Client: How does a binder cover exposed leucine and methionine side chains when charged residues sit right beside them? That is the problem at this largely helical site on adenylate cyclase Cya3 from Roseobacteraceae.

Target: MGWLEVYADRPAEAFGHFEHAMRLSPLDPMNFNNLVGMASAHQISGGYGASADLFLRALMERPSAFWIHRNLAPALLAAGRIDEAEVSKAALLKAYPDMTIRRYKEAMVFSPQALEGFSVYLRKLGIPEE

Starting nanobody: QVQLVESGGGLVQAGDSLRLSCAASGRTDSISLMGWFRQAPGKERERVASIFLSSGSTDYADSVKGRFTISRDNAKRTLYLQMNTLKPEDTAVYYCAALGSDLKLYWGQGTQVTVSS

This is the structural model for those sequences.
């Protein structure tokens, strides 16, 4: 559904599916997953401010979801929120001390084009290639 | 380094209104996102509303849309939740939450709202 469109680089279709799913099941525990999906769709489409905000709302809902920092850190930097991006990077490396760009791309299921776009900002944050 | 104190809870009848307040103190200039959560007895805590302090962008759970309004007074460092047309299912402990730029989550002590039918 919405996640399939994110993985296929079709964010406009994904937005409709996530919004519809949240409307139909407002108390559904999947609301966290829909927030992350919408944030990811914004990130692919270059809406870095909206993406970062949605990831922050998801993190407020589930603070132990440390894996969010893999996307939040680059989204914050791309949105020009440099100090927040550095804090998010620190949280990322605390949870995943061996993180590299290669491991990031291997762990994520986004398209190669989307992953390379995200990786530009991870490199700017100082995440090593290998 | 952020302290949150809620007030304004109470016992009301269905259809009534209440306004909750959350006073923030400490390092409040680093807060980016604030929100209201609630937890009914025997249920998991759920999001009610949230607001980004810089943009004013708001978000609401569908169960409260059109009835509840989140707002803030940055000069007084206070977050509000205006709750109109209250229903018995709104009965819960309401918590104020803040996410700092340090990505640390701060909680208030909670305030009880009870809506009788």
């Amino acid at each position: 559904m919405g996640w399939l469109e994110v993985y296929a680089d079709r964010p406009a279709e994904a937005f409709g599916h996530f919004e519809h799913a949240m409307r139909l099941s407002p108390l559904d525990p999947m609301n966290f997953n829909n927030l992350v999906g919408m944030a990811s769709a914004h990130q692919i489409s270059g809406g870095y401010g909206a993406s970062a905000d949605l990831f922050l709302r998801a993190l407020m809902e589930r603070p132990s979801a440390f894996w969010i920092h893999r996307n939040l850190a680059p989204a914050l930097l791309a949105a020009g929120r440099i100090d927040e991006a550095e804090v998010s990077k620190a949280a990322l490396l605390k949870a995943y001390p061996d993180m590299t760009i290669r491991r990031y791309k291997e762990a994520m299921v986004f398209s190669p084009q989307a992953l390379e776009g995200f990786s530009v900002y991870l490199r700017k944050l100082g995440i090593p290639e290998e | 380094q952020v302290q949150l104190v809620e007030s304004g809870g109470g016992l009301v009848q269905a259809g009534d209104s209440l306004r909750l307040s959350c006073a923030a103190s400490g390092r409040t200039d680093s807060i980016s996102l604030m929100g209201w959560f609630r937890q009914a007895p025997g249920k998991e805590r759920e999001r009610v509303a949230s607001i980004f302090l810089s943009s004013g962008s708001t978000d609401y759970a569908d169960s409260v849309k059109g009835r509840f309004t989140i707002s803030r007074d940055n000069a007084k460092r206070t977050l509000y939740l205006q709750m109109n047309t209250l229903k018995p299912e709104d009965t819960a402990v309401y918590y104020c939450a803040a996410l700092g730029s340090d990505l640390k989550l701060y909680w208030g002590q909670g305030t009880q709202v009870t809506v009788s039918s």

Consultant: It has to accommodate both chemistries. Numbering each chain sequentially, without an antibody scheme, binder L33, F37, F52, L99 and L105 gather around target L56 and M60, while binder R47 forms a salt bridge with target E61. Every structure and outcome here is computed, and none is measured.

Client: The starting design is our first reference. Binder L99 rests on target L56, and D102 grazes target V87. Is L99S/D102Y beneficial, detrimental or neutral?

Consultant: Predicted to be severely detrimental. The mutant has no reliable bound pose. Serine may leave L56 poorly covered, but the two replacements cannot be judged separately.

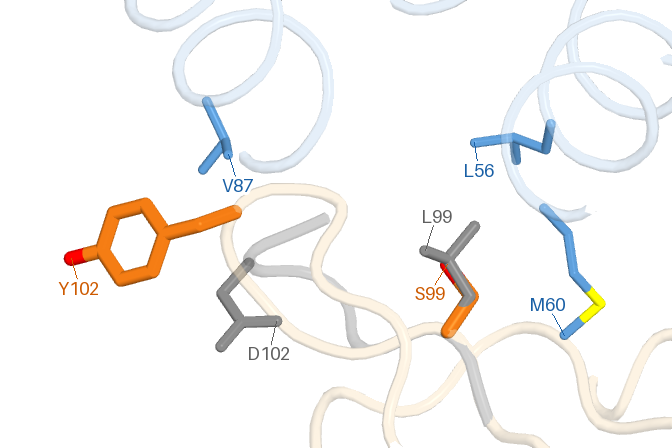
L99S/D102Y overlaid on the reference pose near target L56, M60 and V87, with old side chains gray, new ones orange and target residues blue. Only one of the repeated predictions is pictured each time, with dashes for its possible hydrogen bonds; a bond that most other predictions lack is treated as absent in the text.

Client: Binder S50 hydrogen-bonds to target R57, and S101 brushes target E84 and V87. Is binding stronger or weaker with S50D/S101T?

Consultant: Stronger, by prediction, so this becomes the reference. D50 lies against R57 in a salt bridge, and T101 meets E84. Pairing a carboxylate with arginine plausibly helps, though either replacement could contribute.

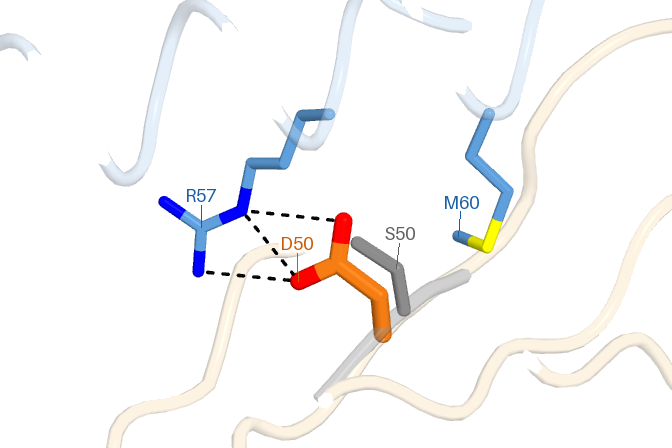
S50D beside target R57 and M60.

Client: Binder L103 contacts target V87 and S88, while L105 covers target M60 and P63. Is L103T/L105M an upgrade?

Consultant: No, a large predicted downgrade. M105 keeps the same partners, but T103 touches target H69 instead, and binder T101 loses target E84. Small, polar threonine may be a poor substitute against V87, although it isn't tested alone.

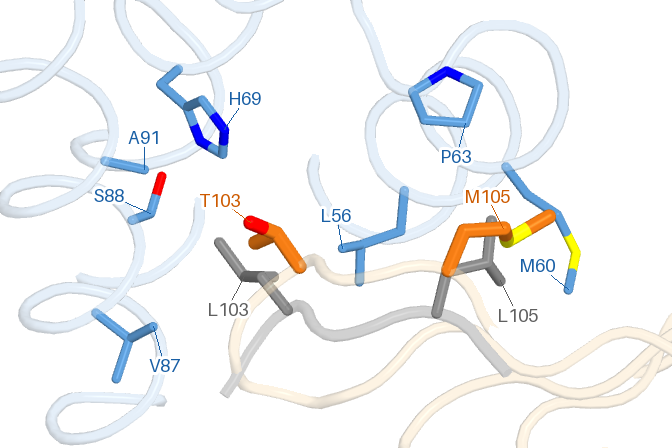
L103T/L105M with target L56, M60, P63, H69, V87 and S88.

Client: Binder S32, in CDR1, has no lasting target contact. Is the S32Q mutant a weaker or stronger partner?

Consultant: Stronger, the prediction suggests, and it is the new reference. Q32 hydrogen-bonds to target R81 and E84. Glutamine probably reaches where serine cannot, and its amide can both accept from arginine and donate to glutamate.

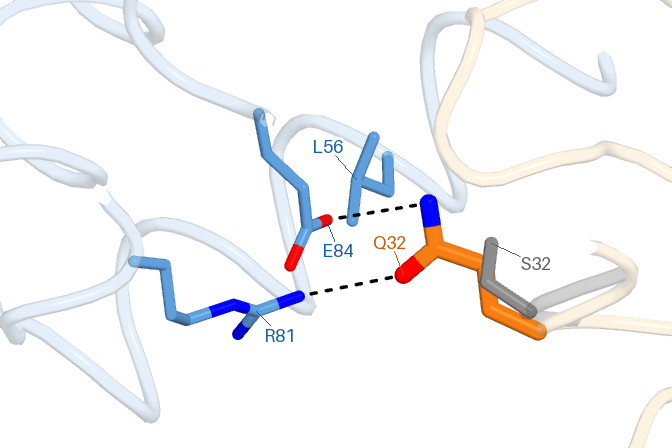
S32Q with target L56, R81 and E84.

Client: Q32M/G35M replaces that amide, along with a binder glycine that skims target M60. Does the binder become less sticky?

Consultant: Yes, it is expected to be far less sticky, with no dependable pose. Methionine cannot reproduce the amide's hydrogen bonds, and bulk at position 35 might crowd the interface or disturb the fold.

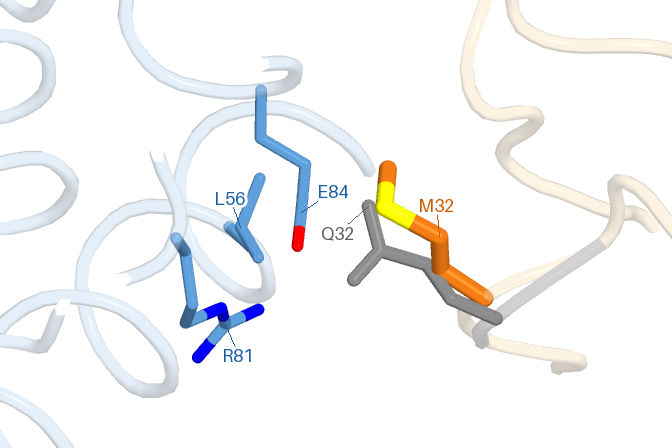
Q32M overlaid on the reference pose near target L56, R81 and E84.

Client: Binder A97 just reaches target M60, and L105 lies over M60 and P63. Does A97F/L105Y make the association less stable?

Consultant: Yes, much less stable as modelled. No convincing pose emerges to explain why, but two new aromatic rings may overfill the space around M60.

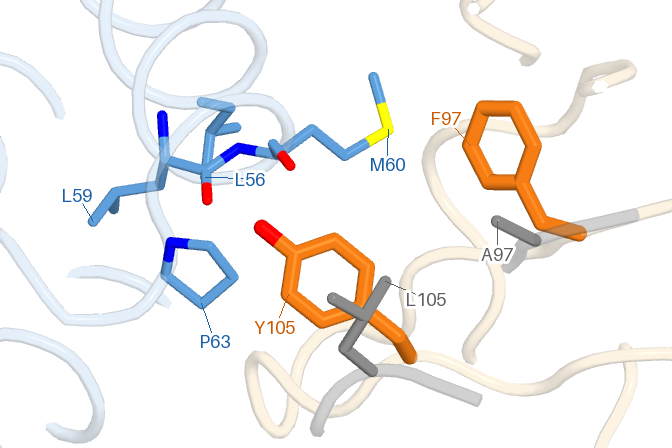
A97F/L105Y with target L56, L59, M60 and P63.

Client: Binder F52, in CDR2, spans target D53, L56 and R57. Which label fits F52Y: beneficial, detrimental or neutral?

Consultant: Detrimental in the prediction. Y52 retains D53 and R57 and hydrogen-bonds to the D53 backbone, but loses L56. Satisfying the hydroxyl may draw the ring away from a more valuable hydrophobic contact.

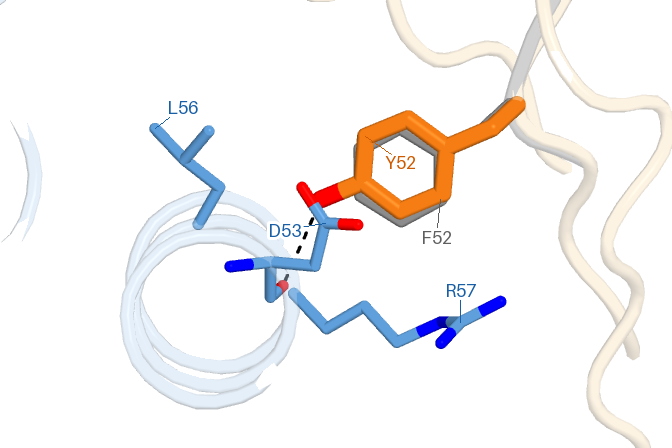
F52Y with target D53, L56 and R57.

Client: Binder D50 pairs with target R57, which binder T58 only grazes. Stronger or weaker binding for D50Q/T58E?

Consultant: Weaker, as computed. Q50 touches target R57 and M60, and both Q50 and binder S57 hydrogen-bond to that arginine, while E58 stays marginal. Binder E46 loses target L27, and binder R47 no longer sits near the like-charged R57. Neutral hydrogen bonds may not repay the lost salt bridge, though T58E could share the blame.

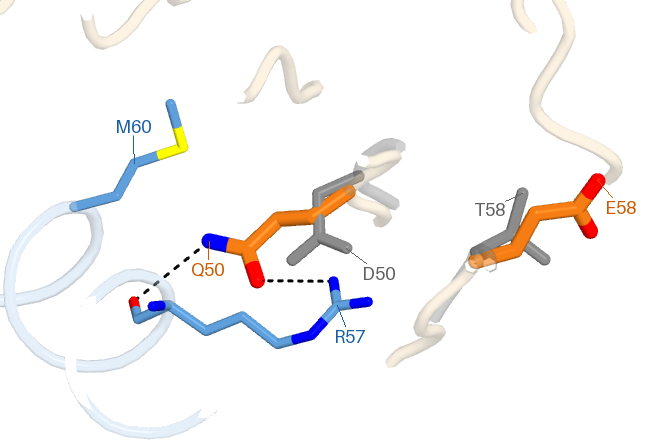
D50Q/T58E beside target R57 and M60.

Client: Binder L33 nestles against target L56, R57 and M60, and binder D59 leans on R57. Is L33F/D59G an upgrade?

Consultant: No, a steep predicted downgrade, without a trustworthy pose. Phenylalanine may be too bulky here, and glycine may loosen the backbone. Either could be responsible.

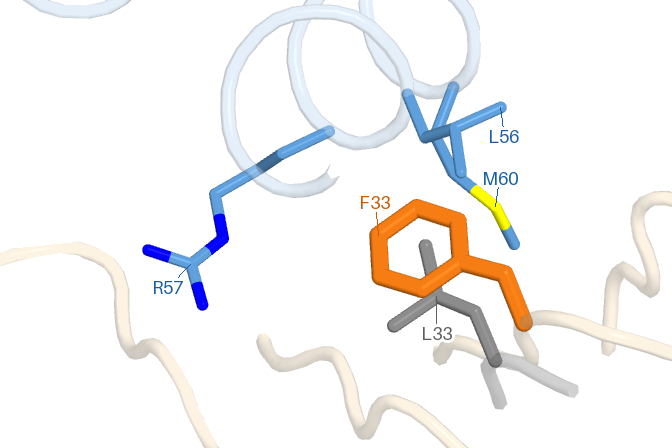
L33F with target L56, R57 and M60.

Client: Binder S57 makes only glancing contact with target R57. Does S57Q give a weaker or stronger partner?

Consultant: Apparently neither in the prediction, so the reference keeps serine. Q57 merely brushes target D53 and R57, suggesting a peripheral position.

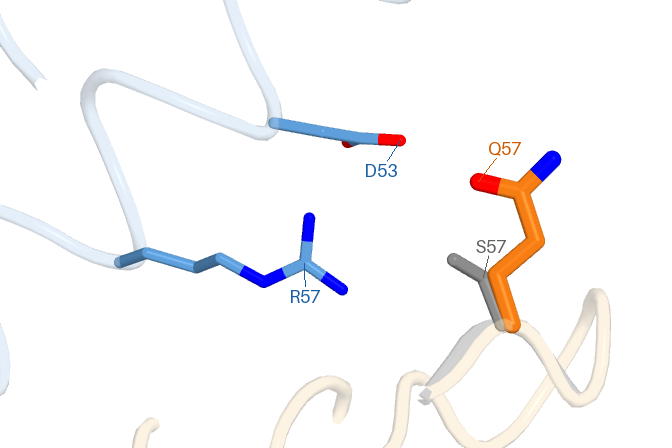
Binder S57Q near target D53 and R57.

Client: In CDR3, binder G100 has no persistent contact, and D102 hardly reaches target V87. With G100T/D102R, is the binder less sticky?

Consultant: No, it is predicted to be stickier, and both replacements enter the reference. R102 settles against V87, perhaps using its long hydrocarbon stem. T100 has no steady partner but might restrain the loop. Their contributions remain unseparated.

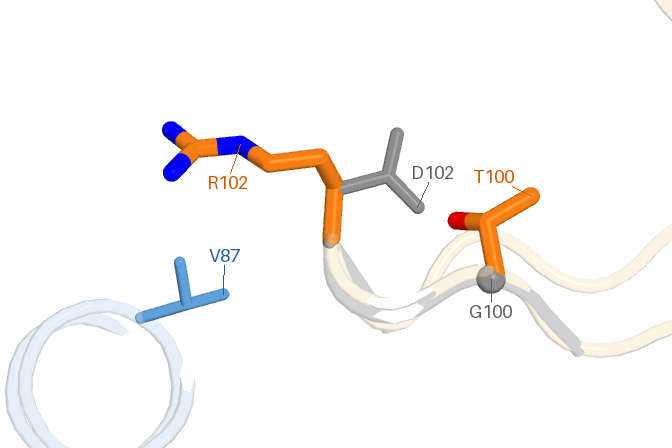
G100T/D102R near target V87.

Client: Returning to binder L33, which meets target L56, R57 and M60, does L33V make the association less stable?

Consultant: Yes, the modelled association is less stable. V33 keeps only M60, probably because valine is too short to reach the others.

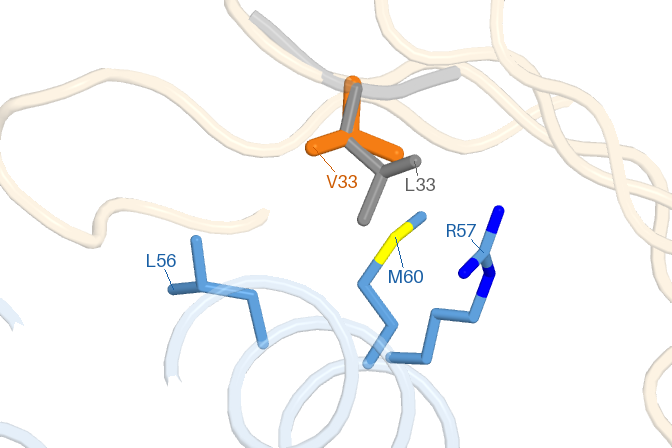
L33V with target L56, R57 and M60.

Client: Binder D59 rests against target R57. Would you call D59S beneficial, detrimental or neutral?

Consultant: Neutral by prediction, and the reference keeps aspartate. S59 still contacts R57, and binder R47 is no longer close to that positive charge. A negative charge at position 59 seems dispensable, unless reduced repulsion masks its loss.

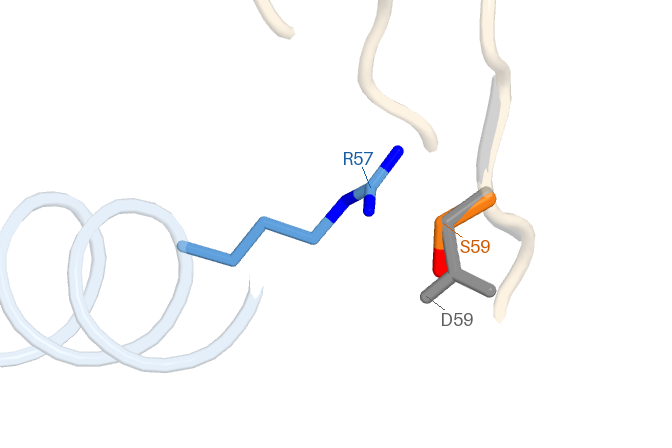
D59S beside target R57.

Client: L33W changes the binder leucine lying on target L56, R57 and M60. Which word fits its binding, stronger or weaker?

Consultant: Far weaker, the prediction says, and the mutant cannot be placed with confidence. Together with the valine and phenylalanine mutants, this suggests a space sized for leucine.

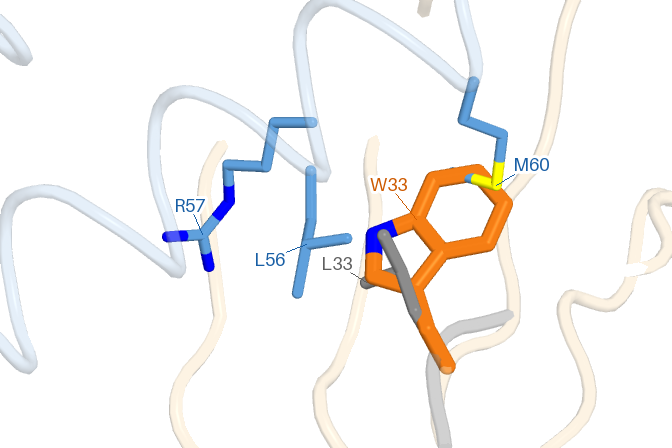
L33W overlaid on the reference pose near target L56, R57 and M60.

Client: Binder F52 covers target D53, L56 and R57, while binder S57 skims that arginine. Is F52I/S57V an upgrade?

Consultant: No, a major predicted downgrade. I52 keeps D53 and R57 but loses L56, and V57 remains marginal. Binder Q32 also loses its hydrogen bond to target E84, binder R47 its salt bridge to target E61, and binder S63 its contact with target P26. Losing L56 echoes F52Y, and the wider losses hint at a shifted pose, though S57V may contribute.

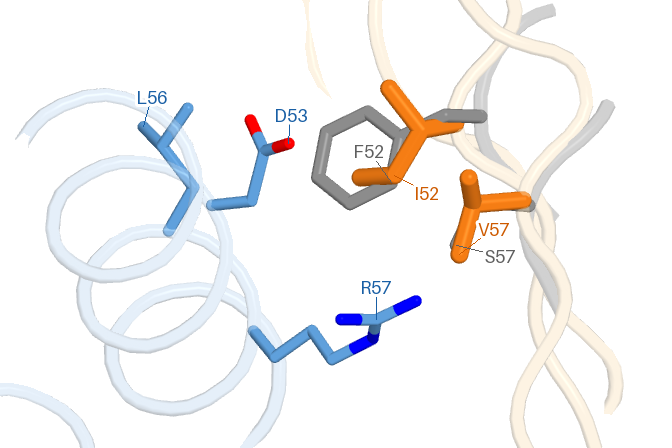
F52I/S57V with target D53, L56 and R57.

Client: Which design comes out best overall?

Consultant: The one carrying S32Q/S50D/G100T/S101T/D102R. It has a confidently modelled interface and is predicted to bind far better than the start.

Final design: QVQLVESGGGLVQAGDSLRLSCAASGRTDSIQLMGWFRQAPGKERERVADIFLSSGSTDYADSVKGRFTISRDNAKRTLYLQMNTLKPEDTAVYYCAALTTRLKLYWGQGTQVTVSS

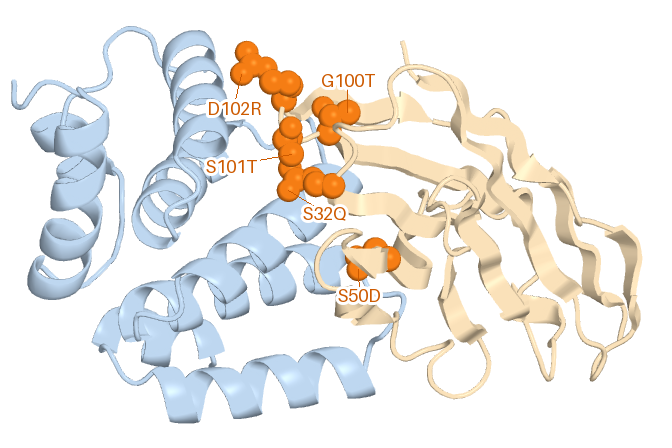
The final complex, with the target pale blue, the binder pale orange and side chains that differ from the start as orange spheres.

Client: What does this target want from a binder?

Consultant: The predictions favor closely fitted hydrophobic cover for target L56 and M60, supplied by binder L33, F37, F52, L99 and L105, with L103 against target V87. The clearest evidence is for leucine at 33 and phenylalanine at 52.

Around that core, they favor matched polar partners: binder Q32 for target R81 and E84, binder D50 for target R57, and binder R47 for target E61. Binder T100, T101 and R102 are, like D50, supported only by paired replacements. Framework residues E46, D62 and S63 add contacts around target R23, P26 and L27, but, like F37 and R47, are never varied. Binder positions 57 and 59 tolerate the polar alternatives tried.

The predictions argue against shrinking or enlarging L33 and against giving up F52's contact with target L56. Less certainly, they disfavor small polar residues at binder 99 and 103, a neutral residue at 50, and added bulk around target M60.